# An antibody Fv against the sheet face of a ribosomal subunit interface protein

The surface this antibody covers is mostly β-sheet, with an adjoining loop and a small piece of helix. It belongs to a ribosomal subunit interface protein from Bacteroidota, and it presents exposed aromatic rings among acidic side chains and lysines. All structures and binding outcomes here come from computational prediction, and none has been measured experimentally.

Target sequence: MKVNIQSVGFTAQSRLLEFVEQKVGKLQKFEDRIEGAEVYLKLESGQEERKVAEIKLLVSGEDLFASKQANSFEEATDGATEALRRQLLKRKGKLND

Starting Fv: VH: EVKLVESEGGLVQPGSSMKFSCTASGFTFSKYYMAWVRQVPGKGLEWVANIANDGSRTDYLDSLKSRFIISRDNAKNILYLQMSSLKSEDTATYYCARRFGMREFDYWGQGTTLTVSS VL: DIVMTQSQKFMSTSVGDRVSVTCKASQNIDENLAWYQQKPGQSPKALIYSASNRFSGVPDRFTGSGSGTDFTLTINNVQSEDLAYFCQQYYRKPLTFGGGTKLEIK

The two are predicted to dock like this:
């Protein structure tokens, strides 16, 4: 799965980018039809506790979206990927019934 | 200072075509997703279209996608909205908007009014 | 489509008051909500993203709260120029807005 990552308000280090790619990539366990992902990492100047990760999964038929905030981008990414996992499972359960 | 300036609006007849432009300044235009949002008199705000920072992806309100085309020129810092087969229900003030991320809007232009009347 | 309902179209208030503007989503949108302010004859101005985060330059008299389906914008020390407020969900396309709440200053 191809993961495109953009950052606003800071320059993301390679360790963070690798973490995000790994976490988002694991979502393929739950859906084979994921064509890719777009990730937007945001930091407002002077707001250290308000790091945001926005993740969009490109799935045939519908884009799935989650946005979470946390004290770190890693935690925000974990939250957003968990929200997407739940959406994927809910969508799959609906289709498999 | 972030600034978004829409081209002049107008009064047109149903079935006409029109193209709005939005000139952007004060930020790196090619890094931002952009959008058009319209404000229909008495009905409020309605999202029209989104475009990715590099222009590679576009999304539209389903009822408009056959008649409206969003595009951008990153070399000139201009966002466009091409509208065809205009109807009276397209009468609105059209705003050029900058995306803060993928789906929320942090800066809006001053707006430009389209009136479609027979 | 996700319907955003601002049940109060008009609210009467006075300069210096504290008011709460509410917005209800027709389904769970997590925290994927923005608030905008619009003065007469002007374009919308961004206030809040992610339900509770102020955009840069927004005064702290504006606070956002809520998650899921029920959201509130609290405005402390209402000014004479505080006129209309709109919510917007960005959980799913199409992106949709509330009908707006207009403050009427006594």
């Amino acid at each position: 799965m191809k993961v495109n990552i953009q950052s606003v308000g800071f320059t993301a280090q390679s360790r963070l980018l690798e973490f995000v790619e790994q976490k988002v990539g694991k979502l393929q366990k739950f859906e084979d039809r994921i064509e890719g992902a777009e990730v937007y990492l945001k930091l407002e100047s002077g707001q250290e506790e308000r790091k945001v990760a926005e993740i969009k999964l490109l799935v045939s038929g519908e884009d799935l979206f989650a946005s979470k905030q946390a004290n770190s981008f890693e935690e925000a990414t974990d939250g957003a990927t968990e929200a997407l996992r739940r959406q994927l499972l809910k969508r799959k359960g609906k289709l498999n019934d | 200072e972030v600034k978004l300036v829409e081209s002049e609006g107008g009064l047109v007849q149903p079935g006409s075509s029109m193209k709005f432009s939005c000139t952007a300044s004060g930020f790196t235009f090619s890094k931002y997703y952009m959008a058009w949002v319209r404000q229909v008199p008495g009905k409020g705000l309605e999202w029209v279209a989104n475009i990715a920072n590099d222009g590679s992806r576009t999304d539209y309100l389903d009822s408009l996608k056959s008649r409206f085309i969003i595009s951008r020129d990153n070399a000139k810092n201009i966002l466009y909205l091409q509208m065809s087969s205009l109807k009276s229900e397209d009468t609105a003030t059209y705003y050029c908007a900058r995306r803060f991320g993928m789906r929320e809007f942090d800066y809006w232009g001053q707006g430009t009014t389209l009136t479609v009347s027979s | 489509d996700i319907v955003m309902t601002q049940s109060q179209k008009f609210m009467s208030t006075s300069v210096g008051d504290r008011v709460s503007v509410t917005c209800k989503a027709s389904q769970n949108i997590d925290e994927n909500l923005a608030w905008y302010q619009q003065k007469p004859g002007q374009s919308p101005k961004a206030l809040i993203y992610s339900a509770s985060n102020r955009f840069s330059g927004v005064p702290d008299r504006f606070t956002g709260s809520g998650s899921g389906t029920d959201f509130t914008l609290t405005i402390n020390n209402v000014q004479s120029e505080d006129l209309a407020y709109f919510c917007q969900q960005y959980y799913r396309k199409p992106l949709t807005f509330g009908g707006g709440t207009k403050l009427e200053i006594k």

Residues are numbered sequentially along each chain, without an antibody numbering scheme. Each round mutates the baseline, the best design so far, and is compared with it.

## The heavy CDR3 tip and its neighbours

Round 1 combines heavy N53Q and heavy G101N. Heavy Asn53 grazes target Gln6, while heavy Gly101 lies lightly against target Tyr40, Lys42 and Glu54. Predicted affinity is far lower. No reliable complex emerges, so new contacts cannot be assigned, though the glycine's position may leave little room for a side chain.

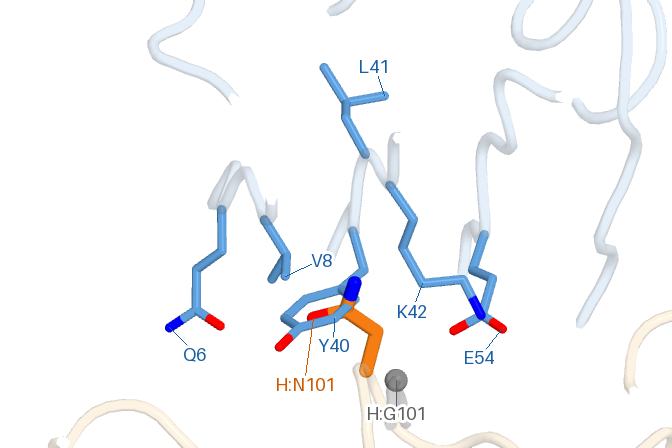
Heavy G101N laid onto the baseline pose, with the old residue gray, the new one orange and target residues, including Tyr40, Lys42 and Glu54, blue. Only one of the repeated predictions is pictured each time, with dashes for its possible hydrogen bonds; the text counts only contacts that most of the models share.

Round 2 puts just a methyl group at that spot with heavy G101A, and adds light Y91H, replacing a tyrosine hydrogen-bonded to target Gln87. The pair scores far below the baseline and has no dependable pose. The loop may need glycine's backbone freedom, but the missing tyrosine could equally be responsible.

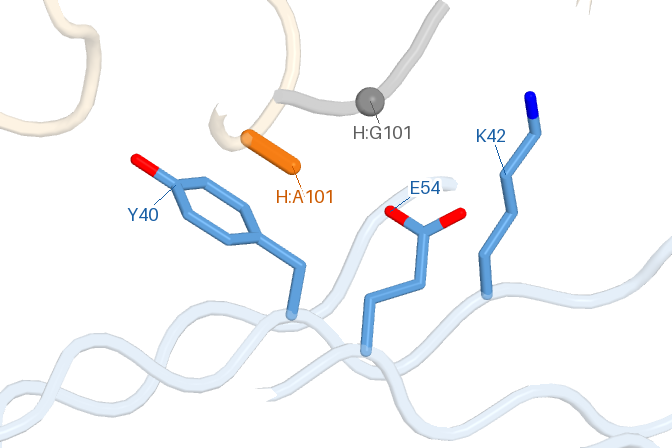
Heavy G101A beside target Tyr40, Lys42 and Glu54.

In round 3, heavy G101Y accompanies light Y49E, at a framework tyrosine resting against target Glu44. Predicted binding is much weaker, with the Fv's placement uncertain. A ring could crowd the loop tip, and a carboxylate could repel target Glu44. All three glycine replacements fit a need for compactness, although none is tested alone.

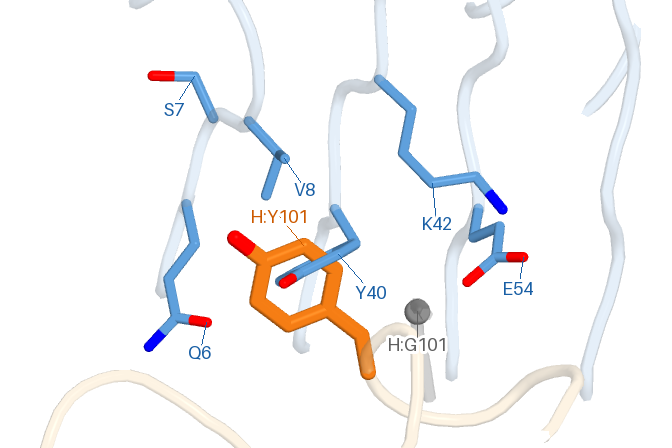
Heavy G101Y superimposed on the baseline pose, near target Val8, Tyr40, Lys42 and Glu54.

Round 4 pairs heavy M102I with light N53T. Heavy Met102 lies across target Glu38, Val39, Tyr40, Glu54, Lys56 and Phe65, with a backbone hydrogen bond to Glu54. Light Asn53 hydrogen-bonds to target Arg50 and Gln69. Together the mutations are expected to reduce affinity sharply. No convincing pose remains. Branched isoleucine may fit the sheet less well than flexible methionine, but this round cannot separate the two changes.

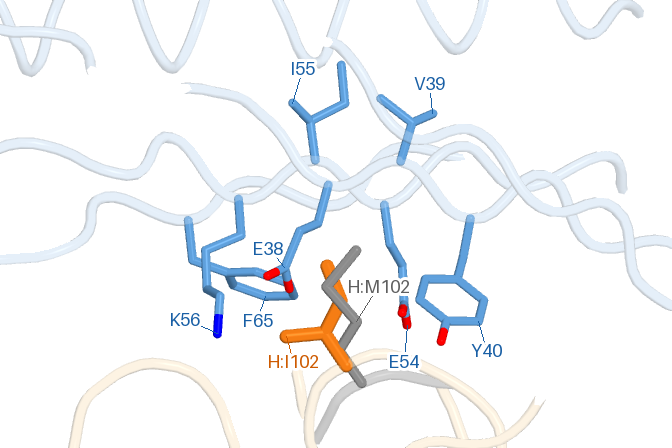
Heavy M102I among target Glu38, Tyr40, Glu54, Lys56 and Phe65.

## Around target Glu38 and Phe65

Round 5 makes heavy Y33F and light Y91I, at tyrosines that hydrogen-bond to target Glu38 and Gln87, respectively. The combination is predicted to be very harmful, and the complex is too uncertain to inspect. Neither new side chain can hydrogen-bond, which suggests that one or both polar contacts matter.

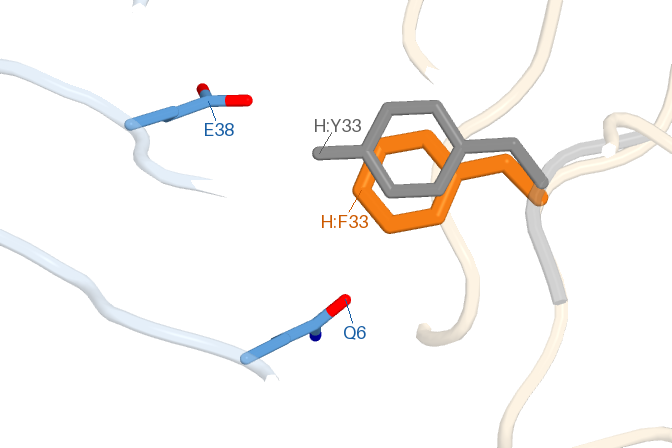
Heavy Y33F placed on the baseline pose, with target Gln6 and Glu38.

Round 6 tests light Y90F alone, removing the hydroxyl from a ring that leans on target Phe65. Predicted affinity is lower. The phenylalanine only brushes target Glu54 and Phe65, and light Glu31 loses its salt bridge to target Lys68. Heavy Phe100 and Met102 gain packing on target Val8 and Ile55, respectively, without making up the difference. The hydroxyl may help position the ring.

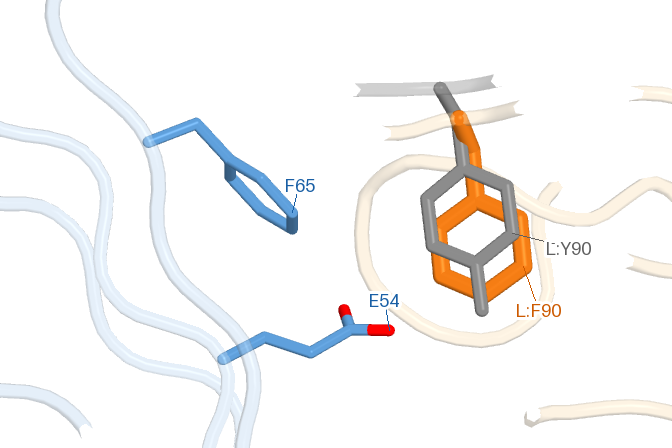
Light Y90F next to target Glu54 and Phe65.

Heavy M102W, in round 7, replaces the methionine stretched between target Tyr40 and Phe65. It scores far below the baseline and yields no trustworthy binding geometry. Taken with the isoleucine variant, this suggests a site suited to a slender, flexible chain, where a rigid indole is hard to accommodate.

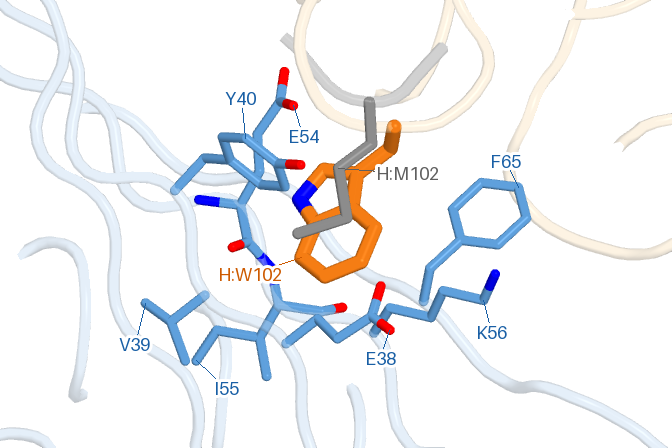
Heavy M102W amid target Glu38, Tyr40, Glu54, Lys56 and Phe65.

Round 8 moves one residue along to heavy R103Y, where arginine lies against target Phe65. Predicted binding is far weaker, and the pose is unresolved. Arginine can cover an aromatic face while complementing nearby acids such as target Asp63, so a neutral ring may be a poor substitute.

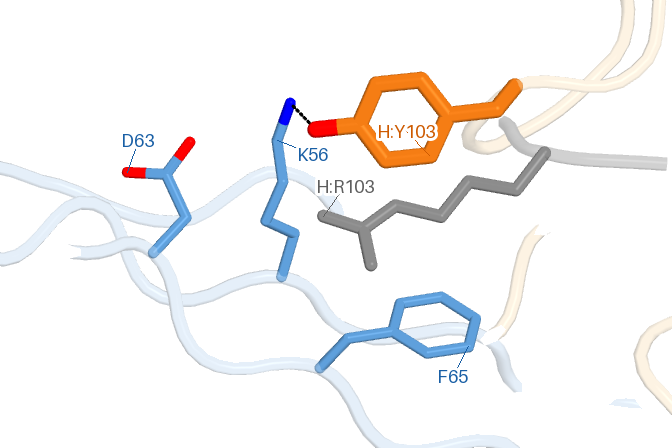
Heavy R103Y with target Lys56, Asp63 and Phe65.

Round 9 changes the same arginine by heavy R103K and adds light N32F, at an asparagine that skims target Phe65 and Ser67. Predicted affinity is again much lower, with no interpretable complex. Lysine keeps the charge but lacks the flat guanidinium group. That could matter, although the light mutation might account for the whole loss.

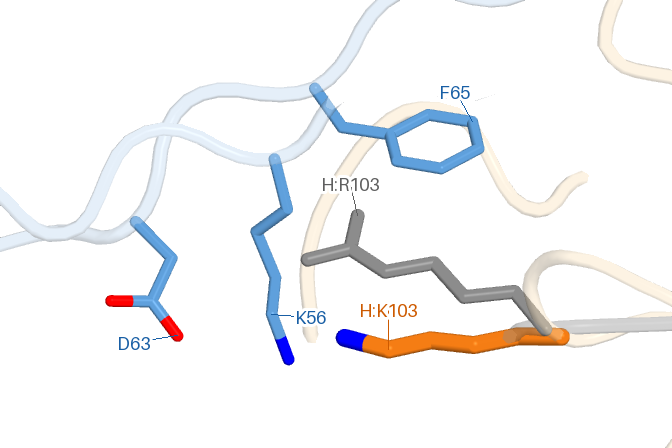
Heavy R103K overlaid on the baseline pose beside target Lys56, Asp63 and Phe65.

## The flanks of the sheet

Round 10 joins heavy F100L to light Y91H. Heavy Phe100 rests on target Lys42 and Glu44, and light Tyr91 hydrogen-bonds to target Gln87. The pair is expected to reduce affinity greatly, and no credible pose is found. Leucine may cover those long side chains less well than a ring, but light Y91H, shared with round 2, is also suspect.

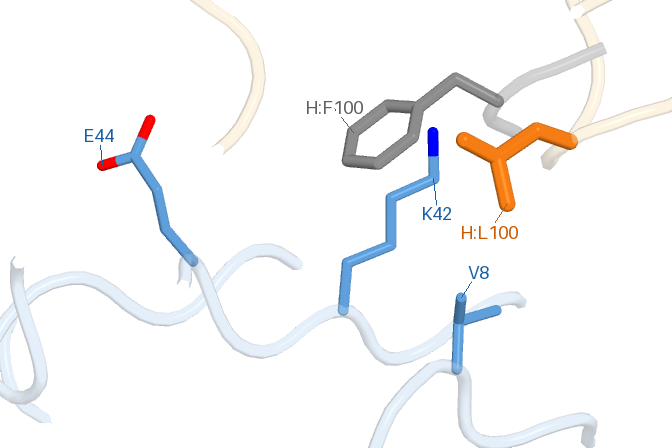
Heavy F100L near target Val8, Lys42 and Glu44.

Round 11 takes light N32F by itself, at the asparagine in glancing contact with target Phe65 and Ser67. It is predicted to be strongly harmful. There is no reliable structure to explain why, though crowding is plausible. Since this mutation suffices for a large loss, round 9 says little about lysine at heavy position 103.

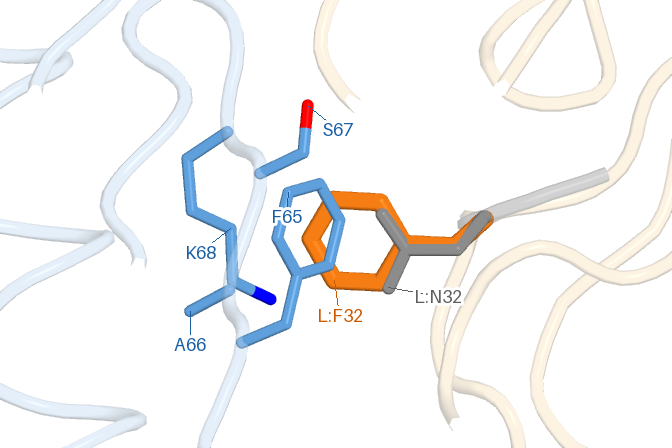
Light N32F set onto the baseline pose, alongside target Phe65, Ala66, Ser67 and Lys68.

Round 12 combines heavy N53F and light N53T. The heavy asparagine just reaches target Gln6, while the light one hydrogen-bonds to target Arg50 and Gln69. Predicted affinity is higher, and both mutations enter the baseline.

Heavy Phe53 now packs against target Gln6. Light Thr53 nestles against target Arg50 and Gln69, keeping the hydrogen bond to the latter. Heavy Phe100 gains a backbone hydrogen bond to target Lys42 and contact with target Val52. In exchange, target Lys42 loses its salt bridge with heavy Glu104 and sits near the like-charged heavy Arg98, while light Tyr49 leaves target Glu44. Closer packing on the flanks probably outweighs these costs.

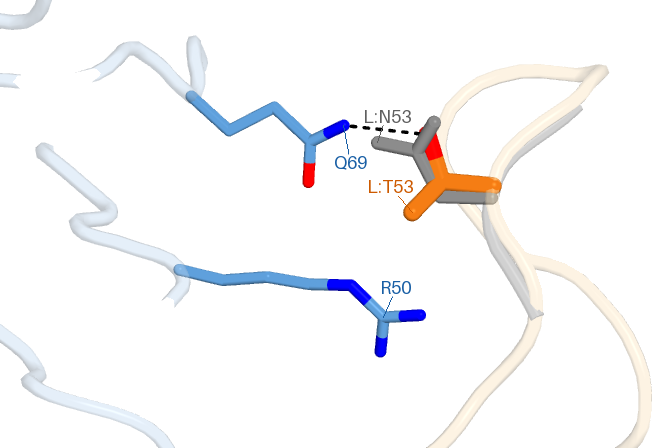
Light N53T at target Arg50 and Gln69, with the previous binder laid onto the new pose.

## The light chain at target Phe65 and Gln69

Round 13 introduces light Y90I, replacing the tyrosine against target Phe65. The variant scores far below the new baseline. Isoleucine still touches that ring, but heavy Phe100 loses target Val52, and target Lys42 swaps its salt bridge from heavy Asp106 to heavy Glu104. These shifts do not clearly explain so large a drop. With round 6, they suggest that both the tyrosine's ring and its hydroxyl help organize the interface.

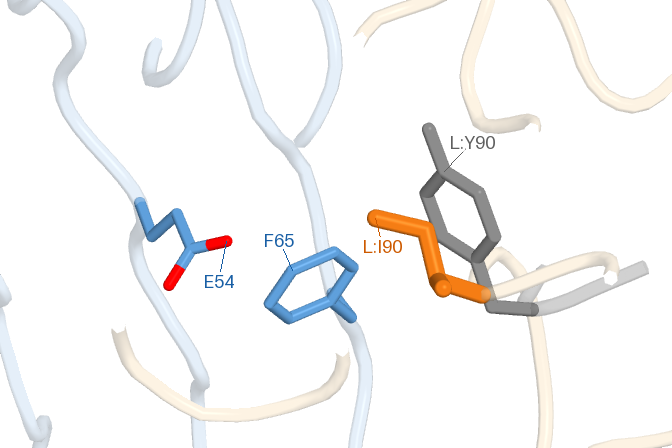
Light Y90I beside target Glu54 and Phe65.

Round 14 makes the reversion light T53N, at the threonine contacting target Arg50 and Gln69, while retaining heavy Phe53. Predicted binding is weaker, so threonine stays. Asparagine keeps the hydrogen bond to target Gln69 but no longer packs against it, and salt bridges gained elsewhere do not compensate. Threonine therefore contributes in this background, perhaps through its methyl group, which also makes heavy M102I the likelier cause of the loss in round 4.

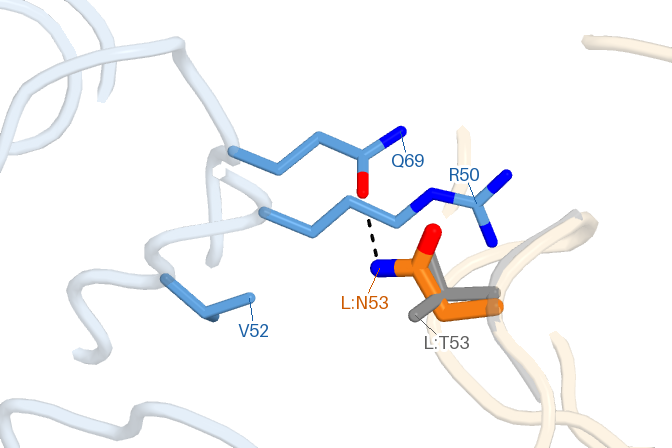
Light T53N near target Arg50, Val52 and Gln69, with the previous binder superimposed on the new pose.

## Facing target Glu54 and Gln87

Round 15 reverses a charge with heavy E104R. In the baseline, heavy Glu104 sits close to target Glu54 and no longer pairs with target Lys42. The mutation is expected to enhance affinity and is carried forward. Heavy Arg104 forms a salt bridge with target Glu54, and light Arg92 gains packing on target Leu64. Turning repulsion into attraction is the likely benefit, apparently enough to offset lost heavy-chain contacts with target Val8, Lys42 and Val52.

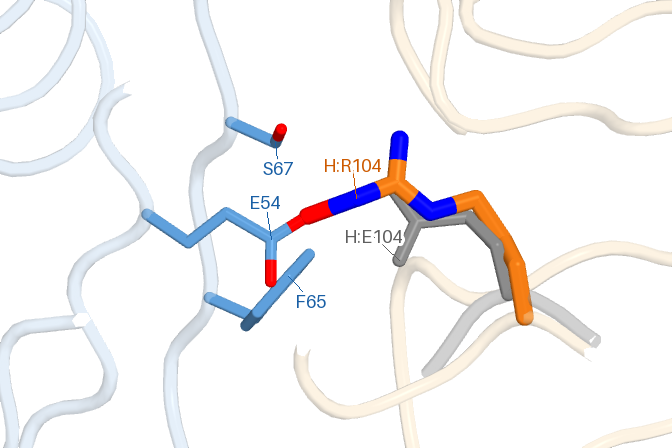
Heavy E104R with target Glu54, Phe65 and Ser67.

Round 16 tries light Y91R, at a tyrosine that now lies against target Gln87. Predicted affinity is far lower. The arginine makes only marginal contact with target Phe65 and Gln87. Neighbouring light Arg92 loses its hold on target Leu64 and Gln87, and heavy Met102 loses target Tyr40. The tyrosine may brace this light-chain loop, a reading consistent with the earlier paired histidine and isoleucine variants.

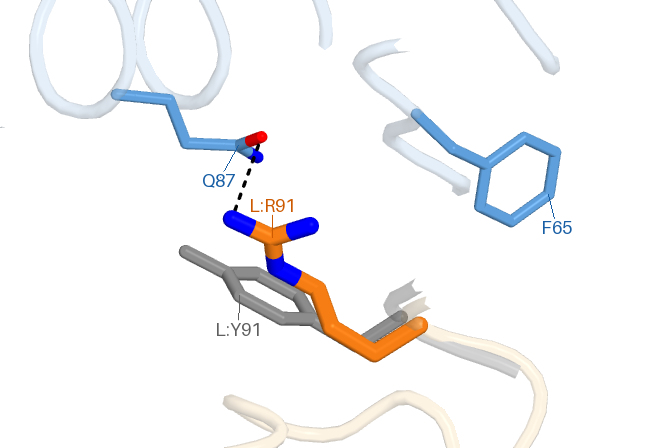
Light Y91R beside target Phe65 and Gln87.

## The interface as a whole

The best design is the one from round 15, carrying heavy N53F, heavy E104R and light N53T. Its predicted binding is far stronger than that of the starting Fv, although confidence in the modelled interface is only moderate.

Final Fv: VH: EVKLVESEGGLVQPGSSMKFSCTASGFTFSKYYMAWVRQVPGKGLEWVANIAFDGSRTDYLDSLKSRFIISRDNAKNILYLQMSSLKSEDTATYYCARRFGMRRFDYWGQGTTLTVSS VL: DIVMTQSQKFMSTSVGDRVSVTCKASQNIDENLAWYQQKPGQSPKALIYSASTRFSGVPDRFTGSGSGTDFTLTINNVQSEDLAYFCQQYYRKPLTFGGGTKLEIK

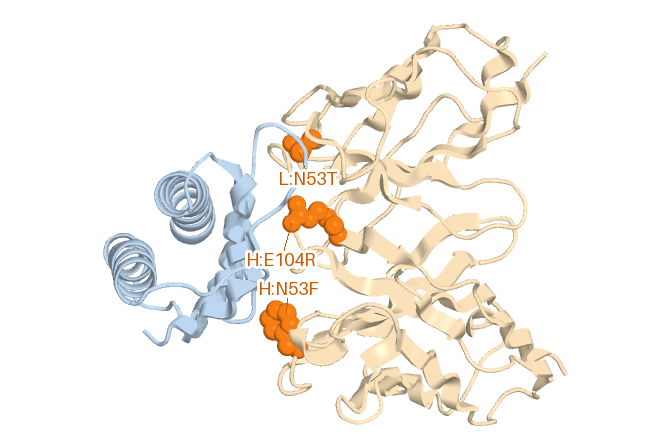
The whole final complex, with the target pale blue, the binder pale orange and side chains that differ from the start as orange spheres.

The predictions favor a close-fitting heavy CDR3 across the sheet. That means flexible methionine at heavy position 102, arginine at heavy 103 against target Phe65 and Asp63, and another arginine at heavy 104 facing target Glu54. Heavy Phe100, Gly101 and Tyr33 and light Tyr49 also seem worth keeping, though their evidence comes only from paired mutations.

On the light chain, the predictions favor tyrosines at positions 90 and 91, against target Phe65 and Gln87, and threonine at 53 beside target Gln69. Heavy Phe53 adds packing at target Gln6, but its own contribution is not isolated. Complementary charges complete the modelled rim, with heavy Arg57 and light Arg92 and Lys93 meeting target acids, and light Glu31 meeting target Lys68.

The changes to avoid, by these predictions, are bulky rings at heavy 102, heavy 103 or light 32, replacement of either light CDR3 tyrosine, and an acid left facing target Glu54.